# Nanobody mutations against a Rhizobium DUF6894 protein

The surface this nanobody covered combined a helical face, neighboring strands and nearby loops, with acidic side chains scattered among hydrophobic ones. It belonged to a DUF6894 domain-containing protein from Rhizobium.

Target sequence, possibly one domain of the protein: MLYYFNLCSDDWIDIDQQGVDLPTLEDARREADRAAREMVAELVLENRRIDGLRFEIADQDGNRLETVRFRDVIRFE

Starting nanobody: QLQLVESGGGLVQAGGSMRLSCAASRNIFGYDVGWHRQAPGKQRELVAKILVFRTSYADSVKGRFTISRDNTKNTVYLQMNSLKVEDTAVYYCAAREIVSREEYWGQGTQVTVSS

Modelled complex:
């Protein structure tokens, strides 16, 4: 199925124009989580704020299926 | 202070293949990195871009060009197959930092496709 990974902040939205073909929503969530962790690592090194950043996973009709917040991809335990 | 250096351009026959490289001076996970091209007398146009795993292509190159990245080398590639004379241009690597929206540009590499 085609999933769209919109990158969002409080001030702007970066729309995924083409989408990514993945077998399931769980796979899409996993990809967004991995990407967000990689980006958070870079943003921390750059002393950038990450609050408000998220991927919003959508279908081809624009329906929001899942949200992956950058602040939530870091494990504390 | 991101620096981008393109390489891999040159002369190639129509129908041939070529791979461009864009070496970044640092990690590019937080950057939307793309290839643009400018043919003589034309405006610069976006060819392809990549943000982590998301890719986007101009319609004129879909199915022929592939953008990819190697994070261990801080390098973005443009694999160009089935090249046409119309693909002749100077190709520029550009990156935009996702948070600040600041843009950085390479100096360009010439690609010439001969018939």
């Amino acid at each position: 199925m085609l999933y769209y990974f919109n990158l969002c902040s409080d001030d702007w939205i970066d729309i995924d124009q083409q989408g990514v073909d993945l077998p399931t929503l769980e796979d899409a969530r996993r990809e967004a989580d991995r990407a967000a962790r990689e980006m958070v690592a870079e943003l921390v090194l750059e002393n950038r704020r990450i609050d408000g950043l998220r991927f919003e996973i959508a279908d081809q009709d624009g329906n929001r299926l899942e949200t992956v917040r950058f602040r939530d991809v870091i494990r504390f335990e | 202070q991101l620096q981008l250096v393109e390489s891999g351009g040159g002369l190639v026959q129509a129908g041939g293949s070529m791979r461009l490289s864009c070496a970044a001076s640092r990690n590019i996970f937080g950057y939307d990195v793309g290839w643009h091209r400018q043919a003589p007398g034309k405006q610069r146009e976006l060819v392809a871009k990549i943000l982590v795993f998301r890719t986007s292509y101009a319609d004129s190159v879909k199915g022929r060009f592939t953008i990819s990245r190697d994070n261990t080398k801080n390098t973005v590639y443009l694999q160009m197959n089935s090249l046409k004379v119309e693909d002749t241009a100077v190709y520029y690597c550009a990156a935009r930092e996702i948070v600040s929206r600041e843009e950085y540009w390479g100096q360009g590499t010439q690609v010439t496709v001969s018939s």

All structures and outcomes here are computed predictions, plausible but never checked by measurement. Numbering runs sequentially along each chain, with no antibody scheme. Mutations are always in the binder, and "the baseline" means the best design so far.

## 1. F29H

F29 in CDR1 rested against target E38 and E42. The F29H variant was predicted to perform on par with the baseline. Histidine kept only the E42 contact, suggesting that phenylalanine offered nothing special. The baseline stood.

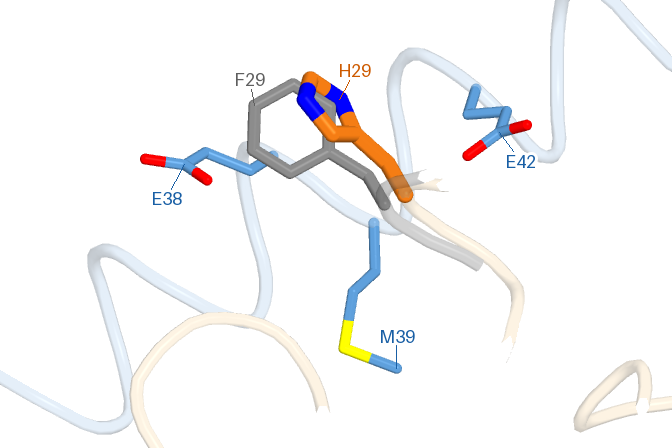
F29H, with the old side chain in gray, the new one in orange, and target E38, M39 and E42 in blue. Each close-up shows one of several predicted models, with close polar atoms joined by dashes; only those that persist from model to model count as bonds in the text.

## 2. R26Q

R26 in CDR1 leaned on target E46 and formed a salt bridge with it. Per the model, R26Q probably impaired recognition, so arginine stayed. No reliable binding geometry emerged, though losing the charge pair may have mattered in this background.

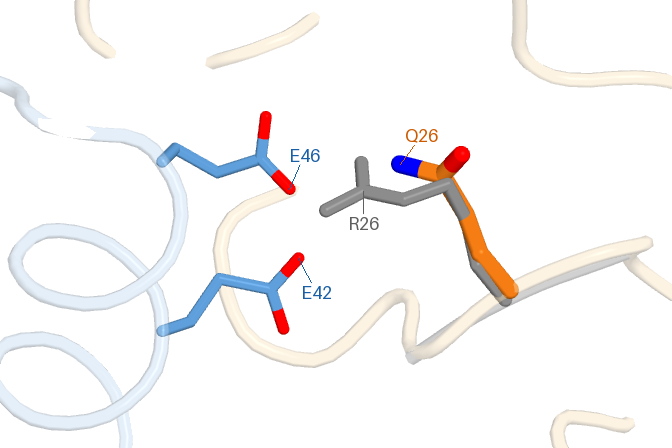
R26Q overlaid on the earlier design's pose, near target E42 and E46.

## 3. T55I and S56D

Both CDR2 residues only grazed target Q18. Binding-wise, the variant was predicted to be unchanged, and it was not kept. D56 met target Q17 and hydrogen-bonded to the Q18 backbone, while binder R101 paired with target D14. Repulsion between D56 and target D16 may have offset those gains.

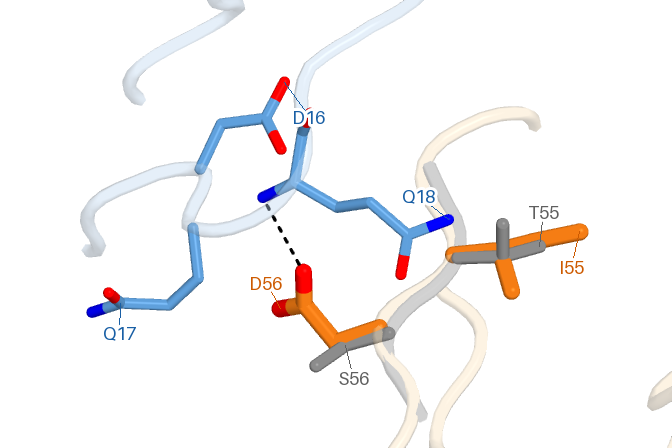
T55I and S56D beside target D16, Q17 and Q18.

## 4. I98R

I98 in CDR3 sat against target L7 and M39. Predicted affinity for I98R was far lower than the baseline's, and it was dropped. The model could not place this variant with confidence. Pushing a charge into a hydrophobic patch was the likely problem.

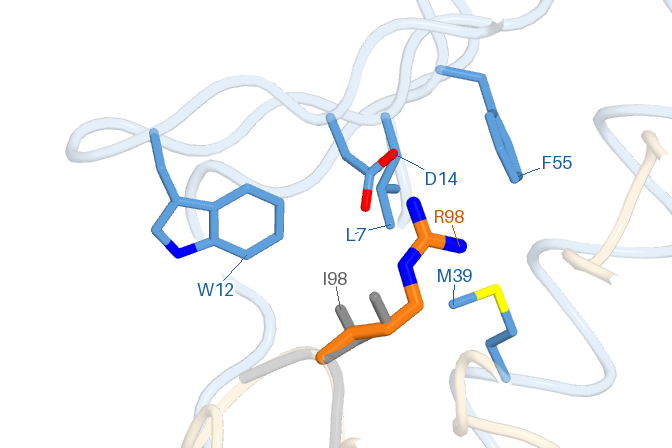
I98R overlaid on the earlier design's pose, with target L7, W12, D14, M39 and F55.

## 5. I28K and R96Y

I28 in CDR1 brushed target E42, and R96 in CDR3 formed a salt bridge with target D14. What the pair did, basically, was reduce predicted binding, so neither stayed. With no dependable structure and no separate test, I couldn't assign the loss to either mutation.

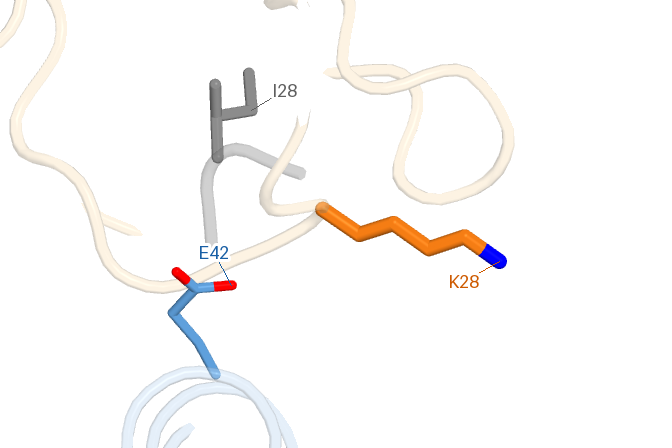
I28K beside target E42.

## 6. F29V

The ring of F29 lay across target E38 and E42. If I had to sum up the prediction for F29V in a word, it'd be better. Valine kept both contacts and also reached target M39, while binder R101 gained a salt bridge to target D14. A compact side chain probably fitted the helix more comfortably than a ring. This became the baseline.

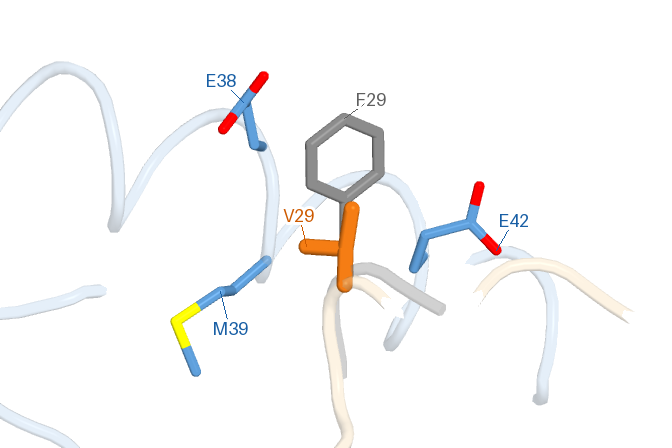
F29V against target E38, M39 and E42.

## 7. Y57T

Y57 in CDR2 hydrogen-bonded to target Q18 through its own backbone. In the model, Y57T performed about as well as the baseline. Threonine made the same bond, which needs no particular side chain. Tyrosine was retained.

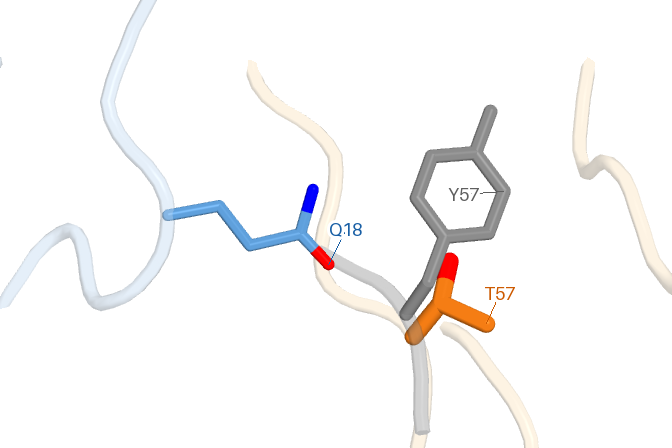
Y57T next to target Q18.

## 8. V52S and E97D

V52 in CDR2 contacted target A35 and M39. E97 in CDR3 paired with target R48 but also lay near the like-charged target E46. Per the model, the pair probably enhanced recognition, and both were carried forward.

D97 held the salt bridge without the close approach to E46, while S52 only skimmed the helix. Binder L51, V99 and R101 gained packing against target M39, R48 and D14 respectively, and binder I98 lost contact with target W12. Less repulsion or a resettled CDR2 could explain the gain, but neither mutation was tested alone.

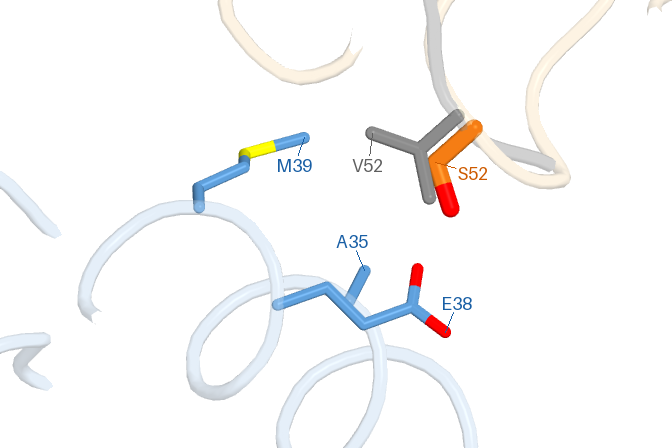
V52S near target A35, E38 and M39.

## 9. L51K

L51 in CDR2 now rested on target M39. Modelled binding was severely impaired by L51K, which was discarded. Lysine found a salt bridge to target D14, but binder R54 lost its hydrogen bonds to the target backbone at F5 and D14, picking up D16 and V20. Binder F53 traded target V20 for F55. The new charge pairs apparently could not repay the lost packing and hydrogen bonds.

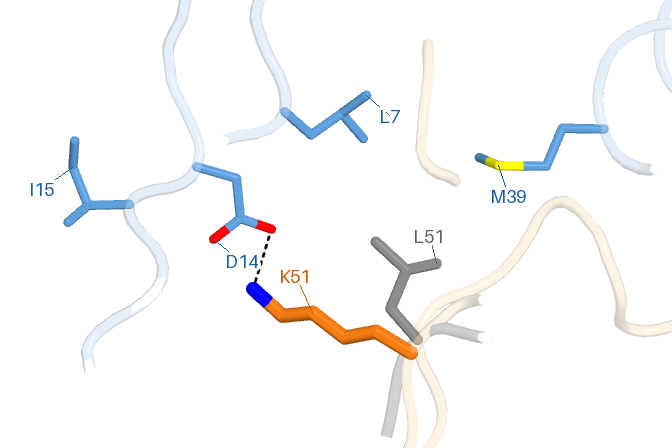
L51K among target L7, D14, I15 and M39.

## 10. G30I

G30 in CDR1 had no consistent contact with the target. Computed affinity for G30I was higher, making it the new baseline. Isoleucine nestled against target M39, E42 and L43, probably covering nonpolar helix surface that glycine had left open.

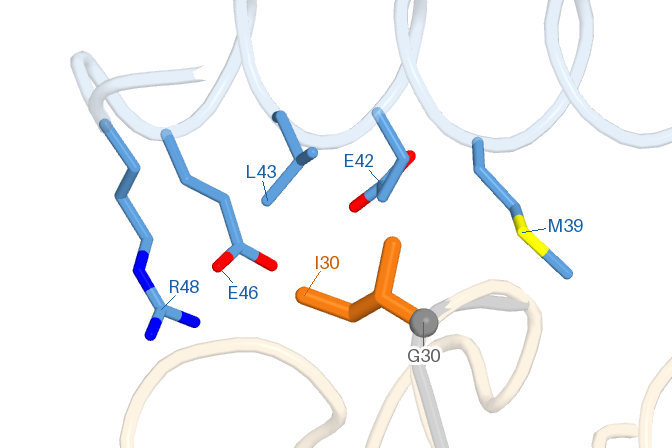
G30I with target M39, E42, L43, E46 and R48.

## 11. F53N and S100V

F53 in CDR2 sat among target F5, V20, E31, A32 and A35, while S100 in CDR3 hardly reached target R48. Basically, these mutations reduced predicted binding, and both were dropped.

N53 kept only target E31, adding a hydrogen bond to it, and V100 stayed peripheral. Binder S52 and N71 gained hydrogen bonds to target R34 and E38 respectively. Lost aromatic packing seemed the likelier cause, although the pairing left that unproven.

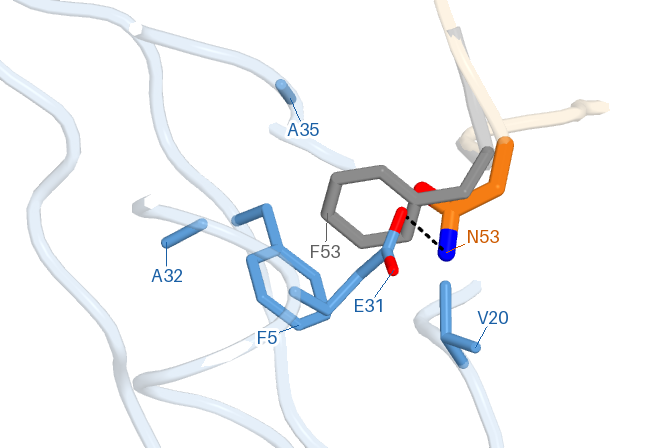
F53N among target F5, V20, E31, A32 and A35.

## 12. L51V

This mutation shortened L51, which lay against target M39. In a word, the prediction was worse, so leucine stayed. Valine scarcely reached M39, binder V99 let go of target L43, and binder R101 lost its salt bridge to target D14. Leucine's reach may have helped seat CDR3 as well.

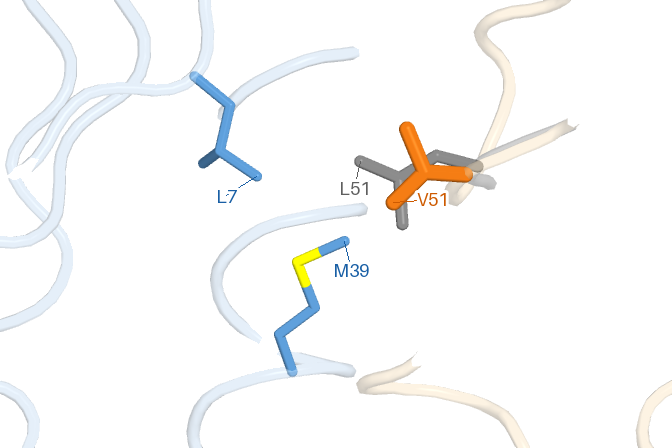
L51V near target L7 and M39.

## 13. Y57I

The backbone of Y57 still bonded to target Q18. Against the target, Y57I was expected to match the baseline, which stayed in place. The bond survived, again suggesting that the ring was dispensable.

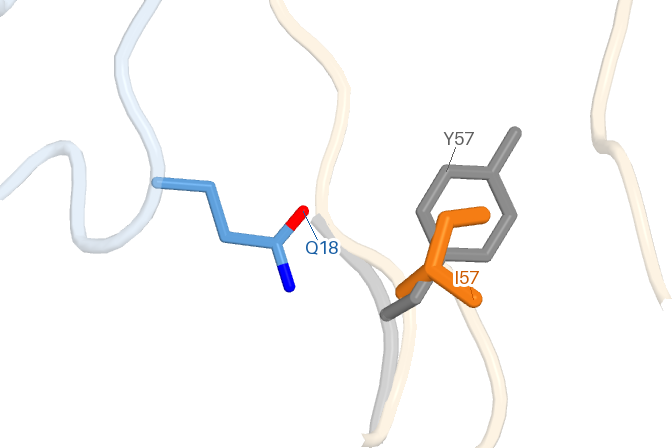
Y57I next to target Q18.

## 14. R54N and I98F

R54 in CDR2 hydrogen-bonded to the target backbone at F5 and D14, lay against F5 and D16, and formed a salt bridge with D14. Binder I98 touched target L7 and M39. Per the model, the pair probably impaired recognition severely, and it was rejected.

N54 kept target D16 and bonded to the I15 backbone, while F98 added target W12 and L53. Binder L51 moved from target M39 to L7, and binder S52 and F53 met target F55. Binder V29 lost target E42, and binder Y57 lost target Q18. Either the missing arginine or the bulkier ring could have driven this rearrangement.

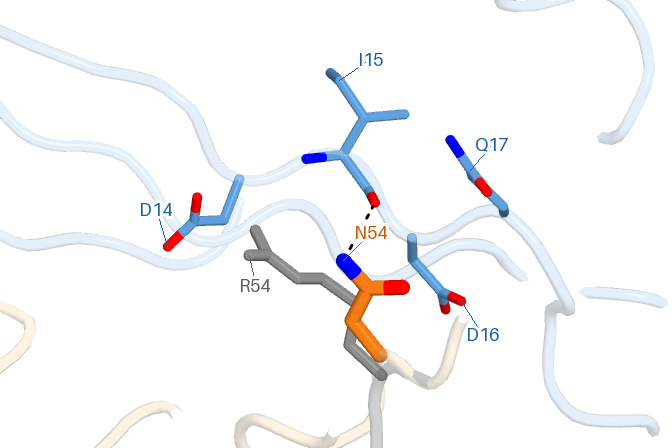
R54N with the old binder overlaid on the new pose, beside target D14, I15, D16 and Q17.

## 15. F53W and R54N

F53 lay between the target's strands and helix, while R54 gripped target F5, D14 and D16. Binding-wise, the variant was impaired in the model and went no further.

W53 kept target F5, V20 and E31, bonding to the E31 backbone, but lost A32 and A35. N54 only hydrogen-bonded to target D16, and binder I98 lost target M39. New polar links from binder N71 to target E38 and binder R96 to target D14 apparently fell short. R54N was the common suspect with design 14, but was never isolated.

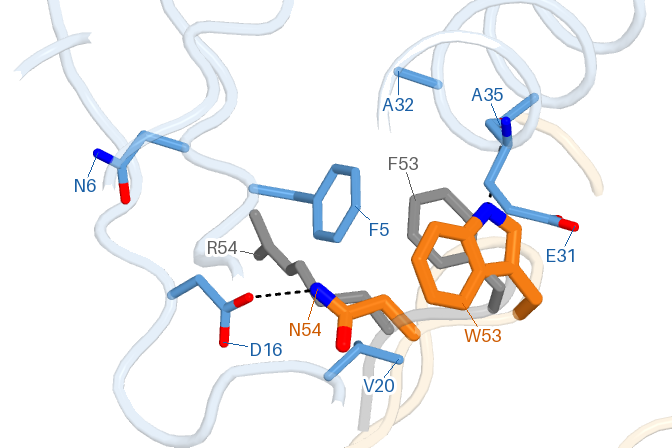
F53W and R54N with target F5, N6, D16, V20, E31, A32 and A35.

## 16. R26H and Y57T

R26 paired with target E46, and the Y57 backbone bonded to target Q18. Predicted affinity was similar, so the baseline held. T57 kept its bond, while H26 made no lasting contact. The salt bridge therefore looked dispensable here, and the contacts alone did not explain why glutamine had fared worse earlier.

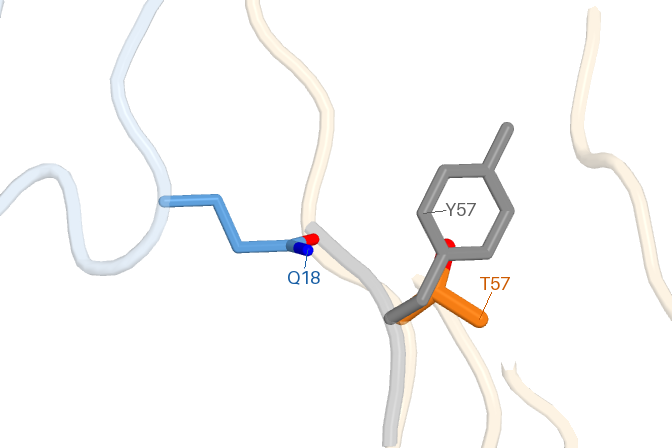
Y57T beside target Q18.

## 17. L51V and Y57R

L51 contacted target M39, and Y57 had its backbone bond to target Q18. What this pair did was sharply reduce predicted binding, and it was set aside. V51 only grazed target L7 and M39, and binder K49 replaced R101 in a salt bridge to target D14.

The loss exceeded that of L51V alone, suggesting an added cost from arginine. R57 kept the backbone bond, so its own contacts gave no explanation.

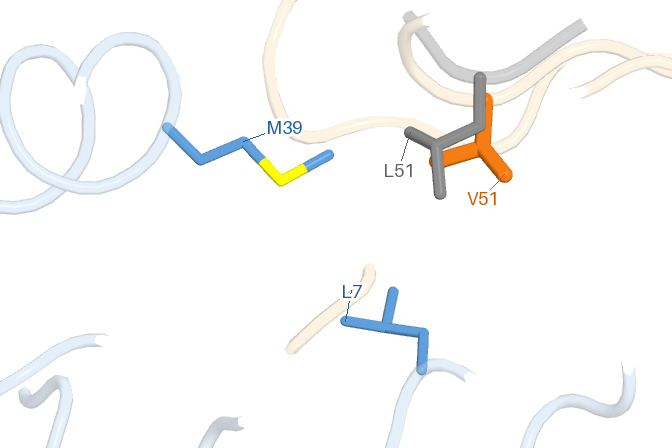
L51V beside target L7 and M39.

## 18. V29A and T55I

V29 touched target E38, M39 and E42, while T55 brushed target Q18. My one-word summary of the prediction would be neutral, and neither mutation was adopted. A29 kept only target E38, and I55 remained marginal. Avoiding bulk at position 29 may have mattered more than valine's extra contacts.

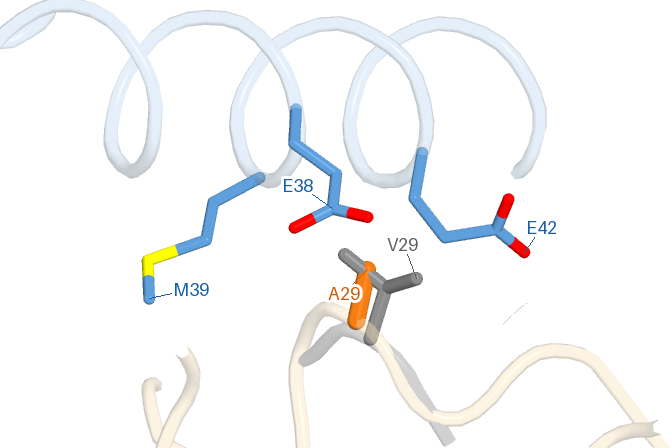
V29A against target E38, M39 and E42.

## What this target wants from a binder

The best was design 10, which carried F29V, G30I, V52S and E97D. It was predicted to bind far better than the start, with a confidently modelled interface.

Final nanobody: QLQLVESGGGLVQAGGSMRLSCAASRNIVIYDVGWHRQAPGKQRELVAKILSFRTSYADSVKGRFTISRDNTKNTVYLQMNSLKVEDTAVYYCAARDIVSREEYWGQGTQVTVSS

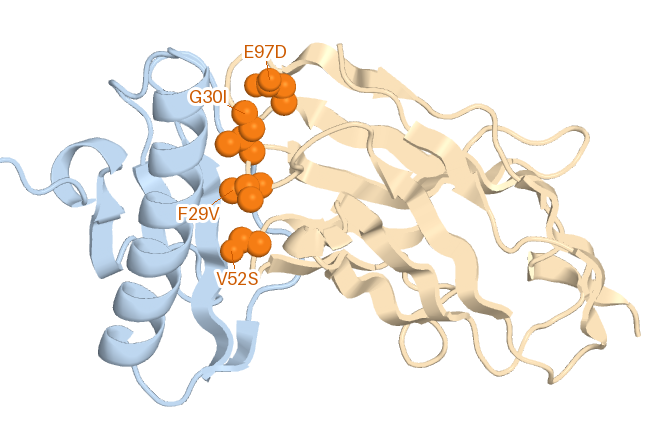
The final complex, with the target in pale blue, the binder in pale orange and side chains that differ from the start as orange spheres.

The predictions favor aliphatic packing around target M39: a compact residue at binder position 29, isoleucine at 30 and 98, and leucine at 51. Next to that patch, they favor keeping binder F53 between strands and helix, and binder R54 against the target backbone and D14, though both were only changed in double mutants. Binder S52 and D97 are favored as a pair, with salt bridges from D97 to target R48 and from binder R101 to target D14 completing the interface.

Binder positions 55 and 56 look tolerant, 57 accepts threonine or isoleucine, and 26 gave mixed results. The predictions argue against positive charge at 51 or 98, a shorter side chain at 51, and arginine at 57 alongside V51. Acidic as this surface is, they favor preserving its hydrophobic contacts over trading them for another salt bridge.